Substitutions in a nanobody against a TfoX N-terminal domain-containing protein

The target is a TfoX N-terminal domain-containing protein from Actinomycetes.

Target sequence: MAYDEDLAGRVRESLGGVPDVTEKRMFGGLAFLVGGAMAVAVSGSGGLMVRCAPAVADQLVERDGVARMVMQGRELAGWVLVDPAVLHDEPGMDEYVAAGLAAARAA

Starting nanobody, numbered sequentially rather than by an antibody scheme: EVQLVESGGGLVQPGRSLTLSCAASGFSISGMIVGWYRQAPGKQRELVAAIDFAFTYYADSVKGRFTISRDNAKNSIYLQMNSLRPEDTALYYCAALDVERFKEYWGQGTQVTVSS

The two are predicted to dock like this:
């Protein structure tokens, strides 16, 4: 299945007005890069991938619907996966996108 | 010295099978997203199959016929293609993505031709 196009559209709107945003397909997903660094991505497997500082990730994973990103049994520090079910309004979406943006700019 | 190299392509009759192989050198594919793309003449490159985190993707046109796999110890990616059809004719590319650095690796492609 392709990535959730409605979710991608919401991310795009949340990044409206941010300079130097590019979109790149990512093996069935869609990555949003800021200044050449990936900030967020809509995963082909479902959910929103969000870059974040490790300390921020530690705080965010305490929320319902937010988990550490795991690849092949290994945690990827500096990333969380957000279940679309907890992204039901714009302030929620904007918060996660802002975290990704801040982390990508620090990268 | 950093490269992905595909092999195993060729001319086959419809209904037959092929296994494509992709060897990585100069970097490790461990922890990367990997996949196979194909491009037929006059068409855009399309994703055929991928291993994304703990999830595997297949294009609808190949589901049930193609199987992607990886062997991290051999630093290799495979595509088993069964029940081949003429519409599978294309140049097949191996690809890998380092998510942390958003660094893409691409092979040069291997031709698969399915014809009587």
């Amino acid at each position: 299945m392709a990535y959730d196009e409605d979710l991608a559209g919401r991310v795009r709107e949340s990044l409206g007005g941010v300079p130097d945003v590019t979109e790149k397909r990512m093996f069935g997903g869609l990555a949003f890069l800021v200044g050449g660094a990936m900030a967020v991505a809509v995963s082909g497997s479902g959910g929103l991938m969000v870059r974040c500082a490790p300390a921020v990730a530690d705080q965010l994973v305490e929320r319902d619907g937010v988990a550490r990103m795991v690849m092949q049994g290994r945690e990827l520090a500096g990333w969380v996966l957000v279940d679309p079910a907890v992204l039901h309004d714009e302030p929620g979406m904007d918060e996660y996108v802002a975290a990704g943006l801040a982390a990508a700019r620090a990268a | 010295e950093v490269q992905l190299v595909e092999s195993g392509g060729g001319l086959v009759q419809p209904g037959r099978s092929l296994t494509l192989s992709c060897a990585a050198s100069g970097f490790s594919i461990s922890g990367m997203i990997v996949g196979w793309y194909r491009q037929a003449p006059g068409k855009q490159r399309e994703l055929v199959a991928a291993i994304d985190f703990a999830f595997t993707y297949y294009a609808d046109s190949v589901k049930g016929r193609f199987t992607i796999s990886r062997d991290n110890a051999k630093n290799s990616i495979y595509l088993q293609m069964n029940s081949l059809r003429p519409e599978d004719t294309a140049l097949y590319y191996c690809a890998a993505l380092d998510v942390e650095r958003f660094k893409e690796y691409w092979g040069q492609g291997t031709q698969v031709t399915v014809s009587s």

All structures and all changes in binding described here are computational predictions, and none has been checked by experiment.

The first design makes the substitution F102L in CDR3 of the starting nanobody and is predicted to be deleterious. Binder F102 lies against target K24, M26, A31, L33 and M38, a largely hydrophobic patch of strand residues. With leucine there, the complex cannot be modelled with confidence. Leucine is also nonpolar, so the patch may need the size or flat face of the ring. The starting design remains the running best.

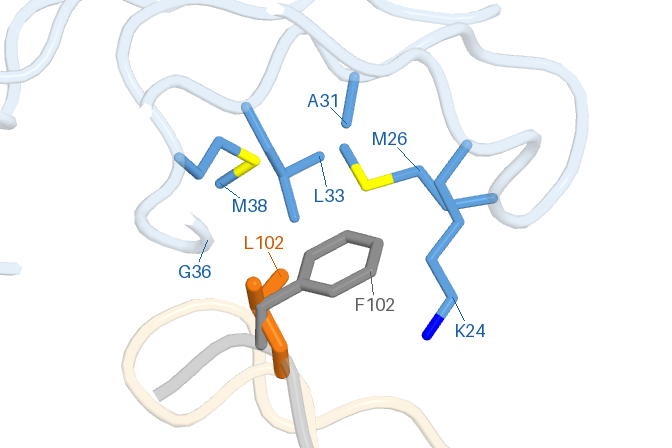
Binder F102L is shown with target K24, M26, A31, L33 and M38, the old side chain in gray, the new one in orange and the target residues in blue. These views use one predicted model apiece and draw its polar contacts as dashes; a bond that most other predictions lack is treated as absent in the text.

G31Q, in CDR1, is predicted to be neutral. The glycine only grazes target M71 and Q72, while the glutamine reaches R74 in the same target loop. There appears to be room for a side chain here, although a flexible, polar one brings no clear gain. The substitution is not kept.

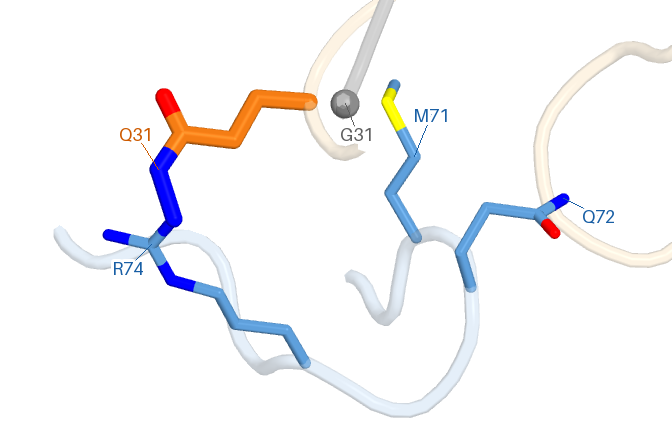
Binder G31Q is shown with target M71, Q72 and R74.

G31K/E104L changes CDR1 and CDR3 together and is expected to reduce affinity. Both original residues are peripheral, with G31 skimming target M71 and Q72 and E104 skimming target R25. The variant has no reliable placement on the target. Adding a positive charge near target R74 and removing a negative one near R25 could each be unfavorable, but their effects cannot be separated.

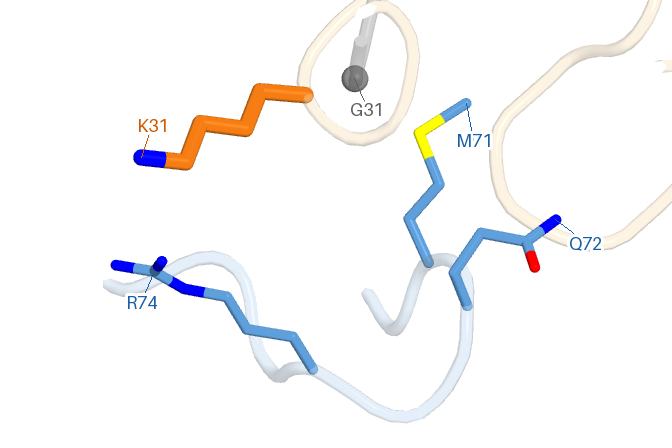
Binder G31K is shown with target M71, Q72 and R74.

For A95F, at the base of CDR3, the predicted effect is deleterious. A95 meets target F27, a loop residue also contacted by binder I33, Y37, L47 and L97. The model of the variant is too uncertain to show new contacts. A likely explanation is that alanine leaves space for the target's ring and a phenylalanine intrudes on that space.

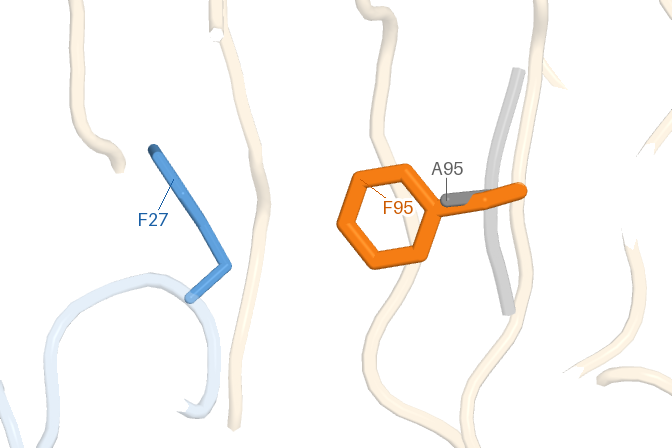
Binder A95F is shown with target F27.

The CDR1 substitution I33D is expected to reduce affinity. Isoleucine rests against target M26 and F27, both nonpolar, and the aspartate design yields no dependable bound structure. Burying a carboxylate strips it of water, and these target side chains offer no countercharge, which probably adds to the cost of losing the hydrophobic contact.

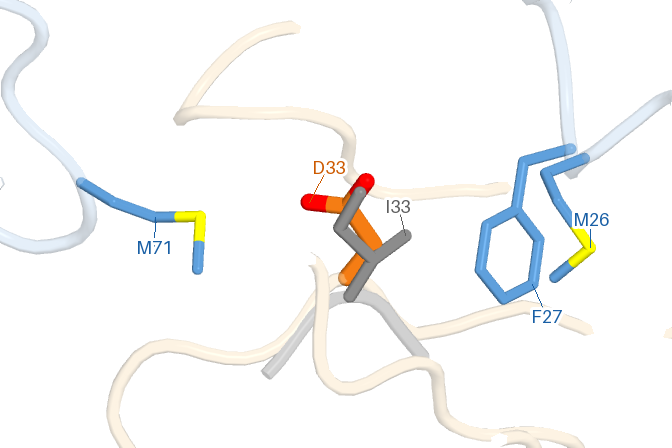
Binder I33D is shown with target M26, F27 and M71.

L97Y, in CDR3, is predicted to be deleterious. Like I33, binder L97 touches both M26 and F27 of the target. With tyrosine, the position of the nanobody becomes uncertain. The longer, rigid side chain and its hydroxyl may fit poorly in a space that suits a branched aliphatic residue.

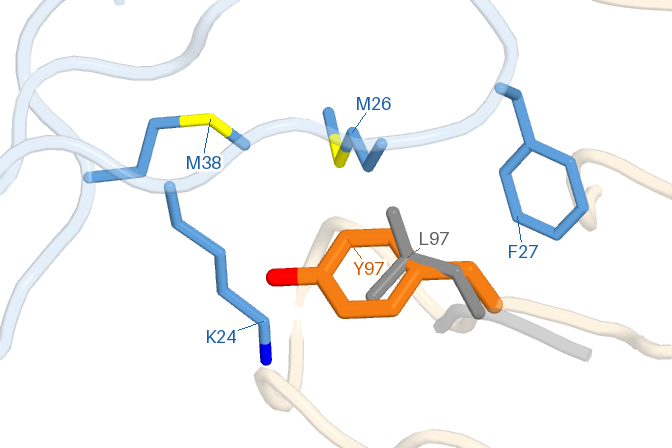
Binder L97Y is shown with target K24, M26, F27 and M38.

The prediction for S30G, in CDR1, is neutral. The serine makes only glancing contact with target R74, and the glycine has no persistent partner. Elsewhere, binder D52 gains a hydrogen bond to target S45, without a net advantage. The serine side chain seems to contribute little, and the starting design is still the running best.

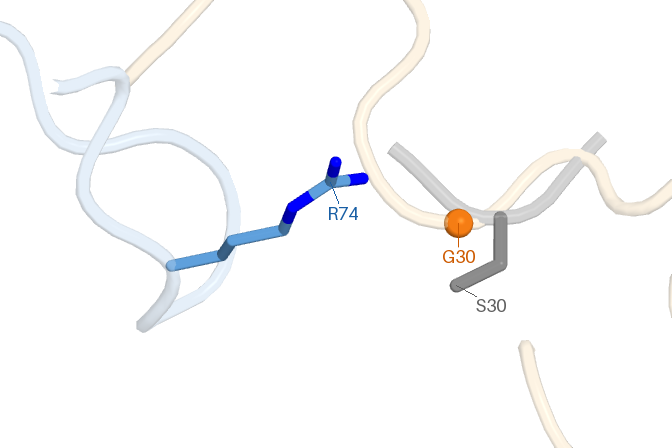
Binder S30G is shown with target R74.

M32A/I33E alters adjacent CDR1 residues and is expected to reduce affinity. Binder M32 only brushes target M71 and Q72, whereas I33 sits against target M26 and F27. No trustworthy complex emerges for the pair. The result resembles that of I33D and is consistent with an acid being unsuited to this nonpolar spot, though the loss of the methionine may also matter.

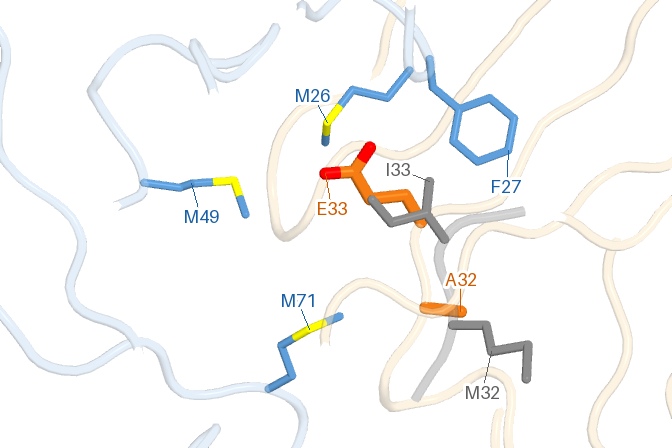
Binder M32A/I33E is shown with target M26, F27, M49 and M71.

F102M, in CDR3, is predicted to be deleterious. The phenylalanine covers the target patch around A31, L33 and M38, and the methionine design cannot be placed with confidence. Neither branched leucine nor flexible methionine stands in for the ring, which strengthens the inference that hydrophobicity alone is insufficient here.

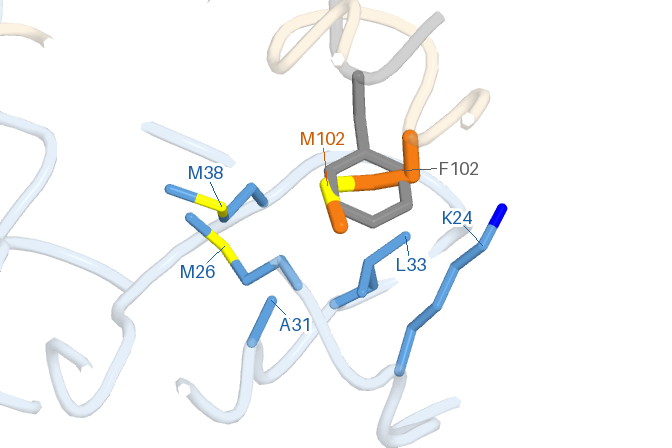
Binder F102M is shown with target K24, M26, A31, L33 and M38.

Reduced affinity is expected for G31S/V99S. In CDR3, V99 makes a nonpolar contact with target M38, while binder G31 lies at the fringe of target M71 and Q72. How the variant would sit is unresolved. A small polar serine plausibly gives up the valine's packing, but neither substitution is tested alone.

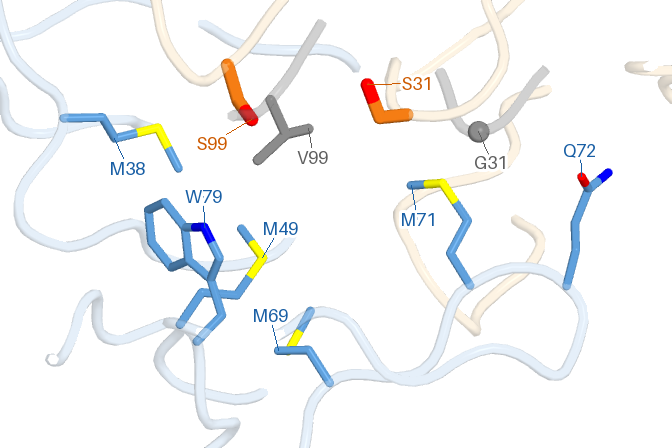
Binder G31S/V99S is shown with target M38, M49, M69, M71, Q72 and W79.

G31A/F53K is predicted to be deleterious. G31 has little contact to lose, but F53, in CDR2, nestles among target M49, M69 and M71. The variant gives no reliable binding geometry. Methionines pack well around aromatic rings and do little to stabilize a charge, so the lysine is the likelier cause, although the alanine cannot be excluded. The running best is unchanged.

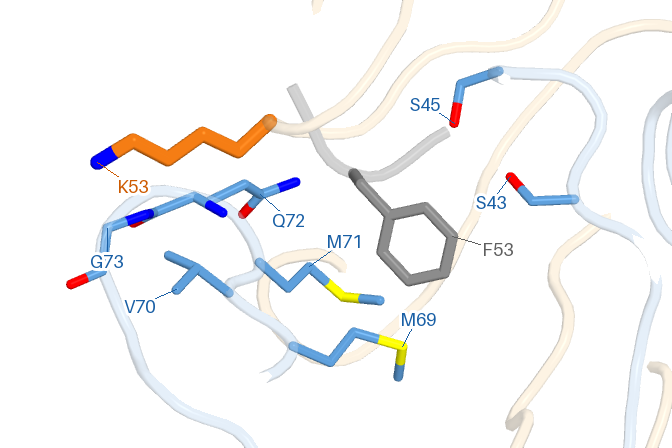
Binder F53K, laid onto the earlier design's pose, is shown with target S43, S45, M69, V70, M71 and Q72.

Y57T, in CDR2, is predicted to be beneficial. The tyrosine makes scant contact with target G44 and S45, whereas the threonine lies against target M1. Binder L47 also gains contact with M1, and binder A50 joins the group around target F27. Removing a bulky, underused ring may let this face of the nanobody settle closer. Y57T is carried forward as the running best.

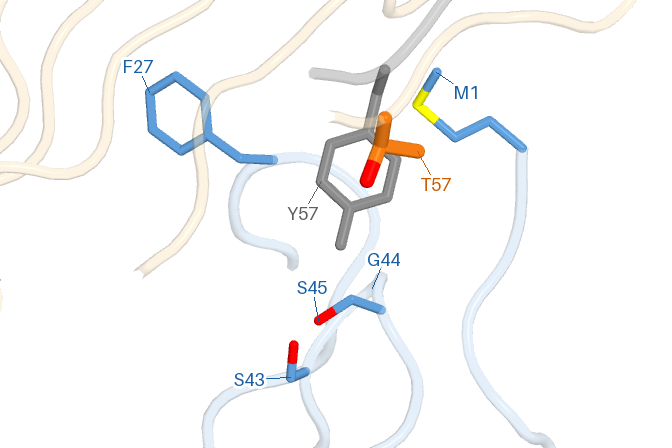
Binder Y57T is shown with target M1, F27, S43, G44 and S45.

Adding E100N in CDR3 is expected to enhance affinity. Glutamate and asparagine both make a backbone hydrogen bond with target R51 and a hydrogen bond to target W79, and binder F102 loses its contact with target M26. These contacts do not explain the gain, though they suggest that the bonds need no negative charge. The running best becomes Y57T/E100N.

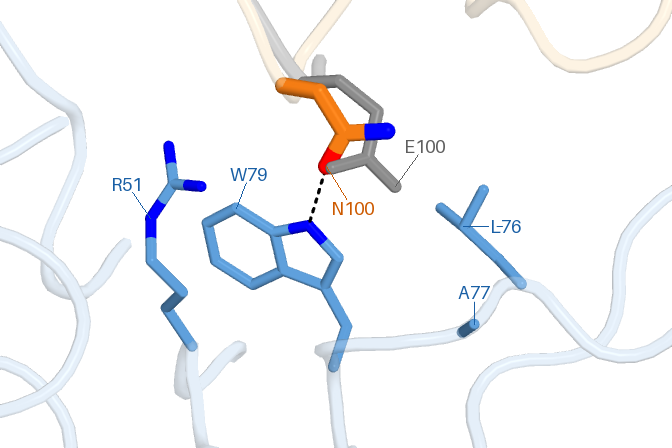
Binder E100N is shown with target R51, L76, A77 and W79.

On this background, F102E is predicted to be strongly deleterious. The ring's packing with target K24, A31 and L33 disappears. The glutamate still touches target M38, hydrogen bonds to its backbone and forms a salt bridge with target R51. Meanwhile, binder V99 loses M38 and binder N100 loses its backbone hydrogen bond with R51. The new polar bonds apparently cannot repay the uncovering of a hydrophobic patch and the disturbance to CDR3, and F102 stays.

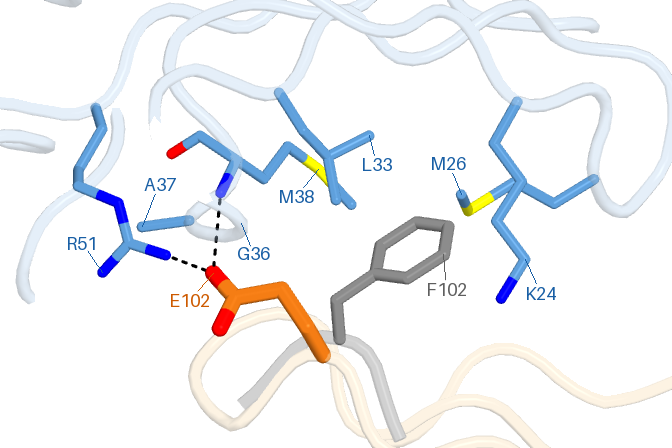
Binder F102E is shown with target K24, M26, L33, M38 and R51.

G31N/V99Y is expected to leave affinity about the same. In the running best, G31 makes a backbone hydrogen bond with target Q72; the asparagine bonds to target R74 instead. V99 contacts target M38 and W79, while the tyrosine contacts M71, L76 and W79. Binder A54 gains a backbone-to-backbone hydrogen bond with target V70 and binder F102 regains target M26, but binder D52 loses its bond to target S45. Gains and losses may cancel, and neither substitution is kept.

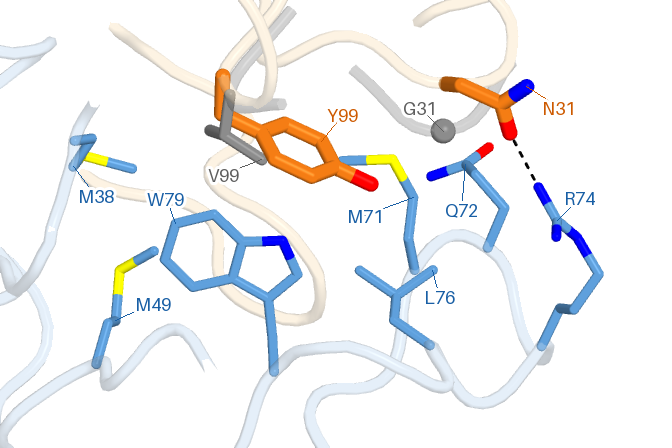
Binder G31N/V99Y is shown with target M38, M71, Q72, R74, L76 and W79.

G31F/F55G, spanning CDR1 and CDR2, is predicted to be strongly beneficial. Position 31 trades its backbone hydrogen bond with target Q72 for packing along target R74, E75 and L76. At position 55, a ring resting on target S45 gives way to a glycine that makes a backbone hydrogen bond with it. Binder I33 also gains contact with target M26 and M49, and binder F53 with target V70. A ring probably suits the leucine and the aliphatic stems of the charged residues, while glycine may allow a closer approach to the small, polar S45. The credit belongs to the pair, and both join the running best.

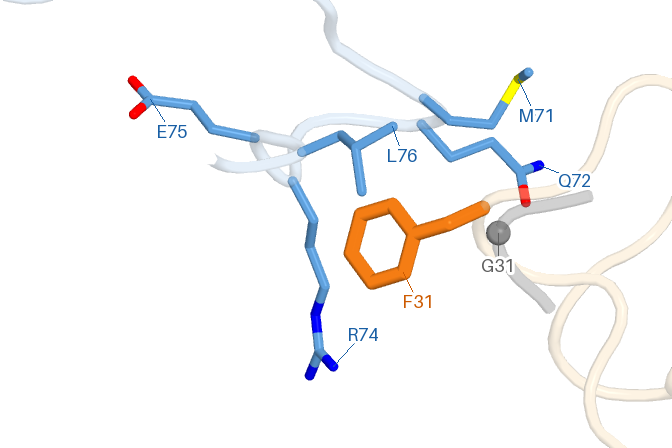
Binder G31F is shown with target M71, Q72, R74, E75 and L76.

V99W, in CDR3, is expected to reduce affinity greatly. The valine contacts target M38 and W79 and makes a backbone hydrogen bond with target R51. Tryptophan extends the packing to target M26, A41, M49, M69 and L76 but lacks that bond. Binder T57 gains a hydrogen bond to the backbone of target G44, and binder F102 reaches M26. However, binder F31 loses target E75 and L76, and binder I33 loses M26. The large indole may be taking surface from other binder residues, so broader contact at one position need not improve the whole. V99 is retained.

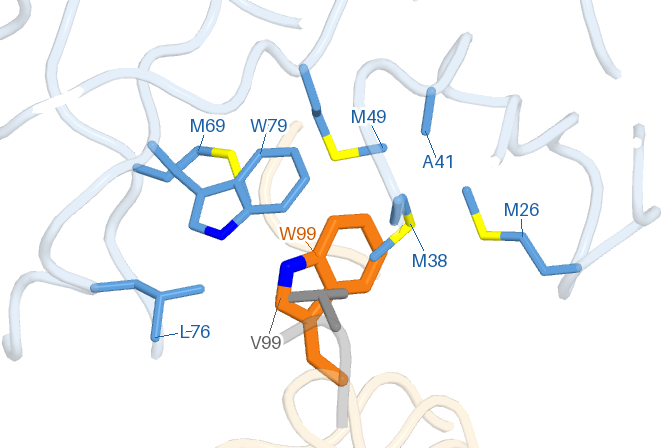
Binder V99W is shown with target M26, M38, A41, M49, M69, L76 and W79.

The best design overall is G31F/F55G/Y57T/E100N. It is predicted to bind far better than the starting nanobody, and its interface is modelled with confidence.

Final sequence: EVQLVESGGGLVQPGRSLTLSCAASGFSISFMIVGWYRQAPGKQRELVAAIDFAGTTYADSVKGRFTISRDNAKNSIYLQMNSLRPEDTALYYCAALDVNRFKEYWGQGTQVTVSS

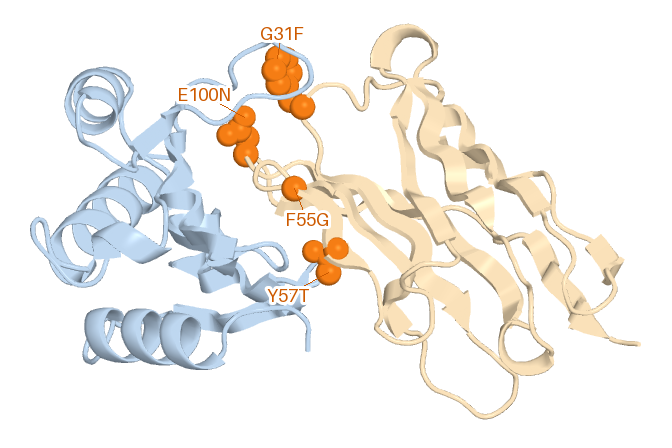
The whole final complex is shown with the target in pale blue, the binder in pale orange and the side chains that differ from the start as orange spheres.

The predictions favor a binder that meets this methionine-rich target with well-fitted nonpolar side chains. Target F27 is enclosed by binder I33, Y37, L47, A50, A95 and L97, with aliphatic residues preferred at 33 and 97 and a small one at 95. Aromatic rings cover the other patches: binder F102 on target K24, A31, L33 and M38, binder F53 among target M49, M69 and M71, and binder F31 along target R74 to L76. The evidence is most direct for F102, since F53 is replaced and F31 introduced only alongside other substitutions.

Around target S43 to S45, the predictions favor compact, hydrogen-bonding residues. In the final model, binder D52 bonds to both serines, G55 makes a backbone bond with S45, and T57 rests on target G44 and bonds to the backbone of S45. Beside target R51 and W79, they favor an uncharged asparagine at binder position 100, while valine suffices at 99, where tyrosine is tolerated together with G31N.

The changes to avoid, on these predictions, are an acid at binder position 33, a nonaromatic residue at 102, an aromatic ring at 95 or 97, and tryptophan at 99. Lysine at 53, serine at 99 and the charge changes of G31K/E104L are also suspect, though each appears only in a paired design.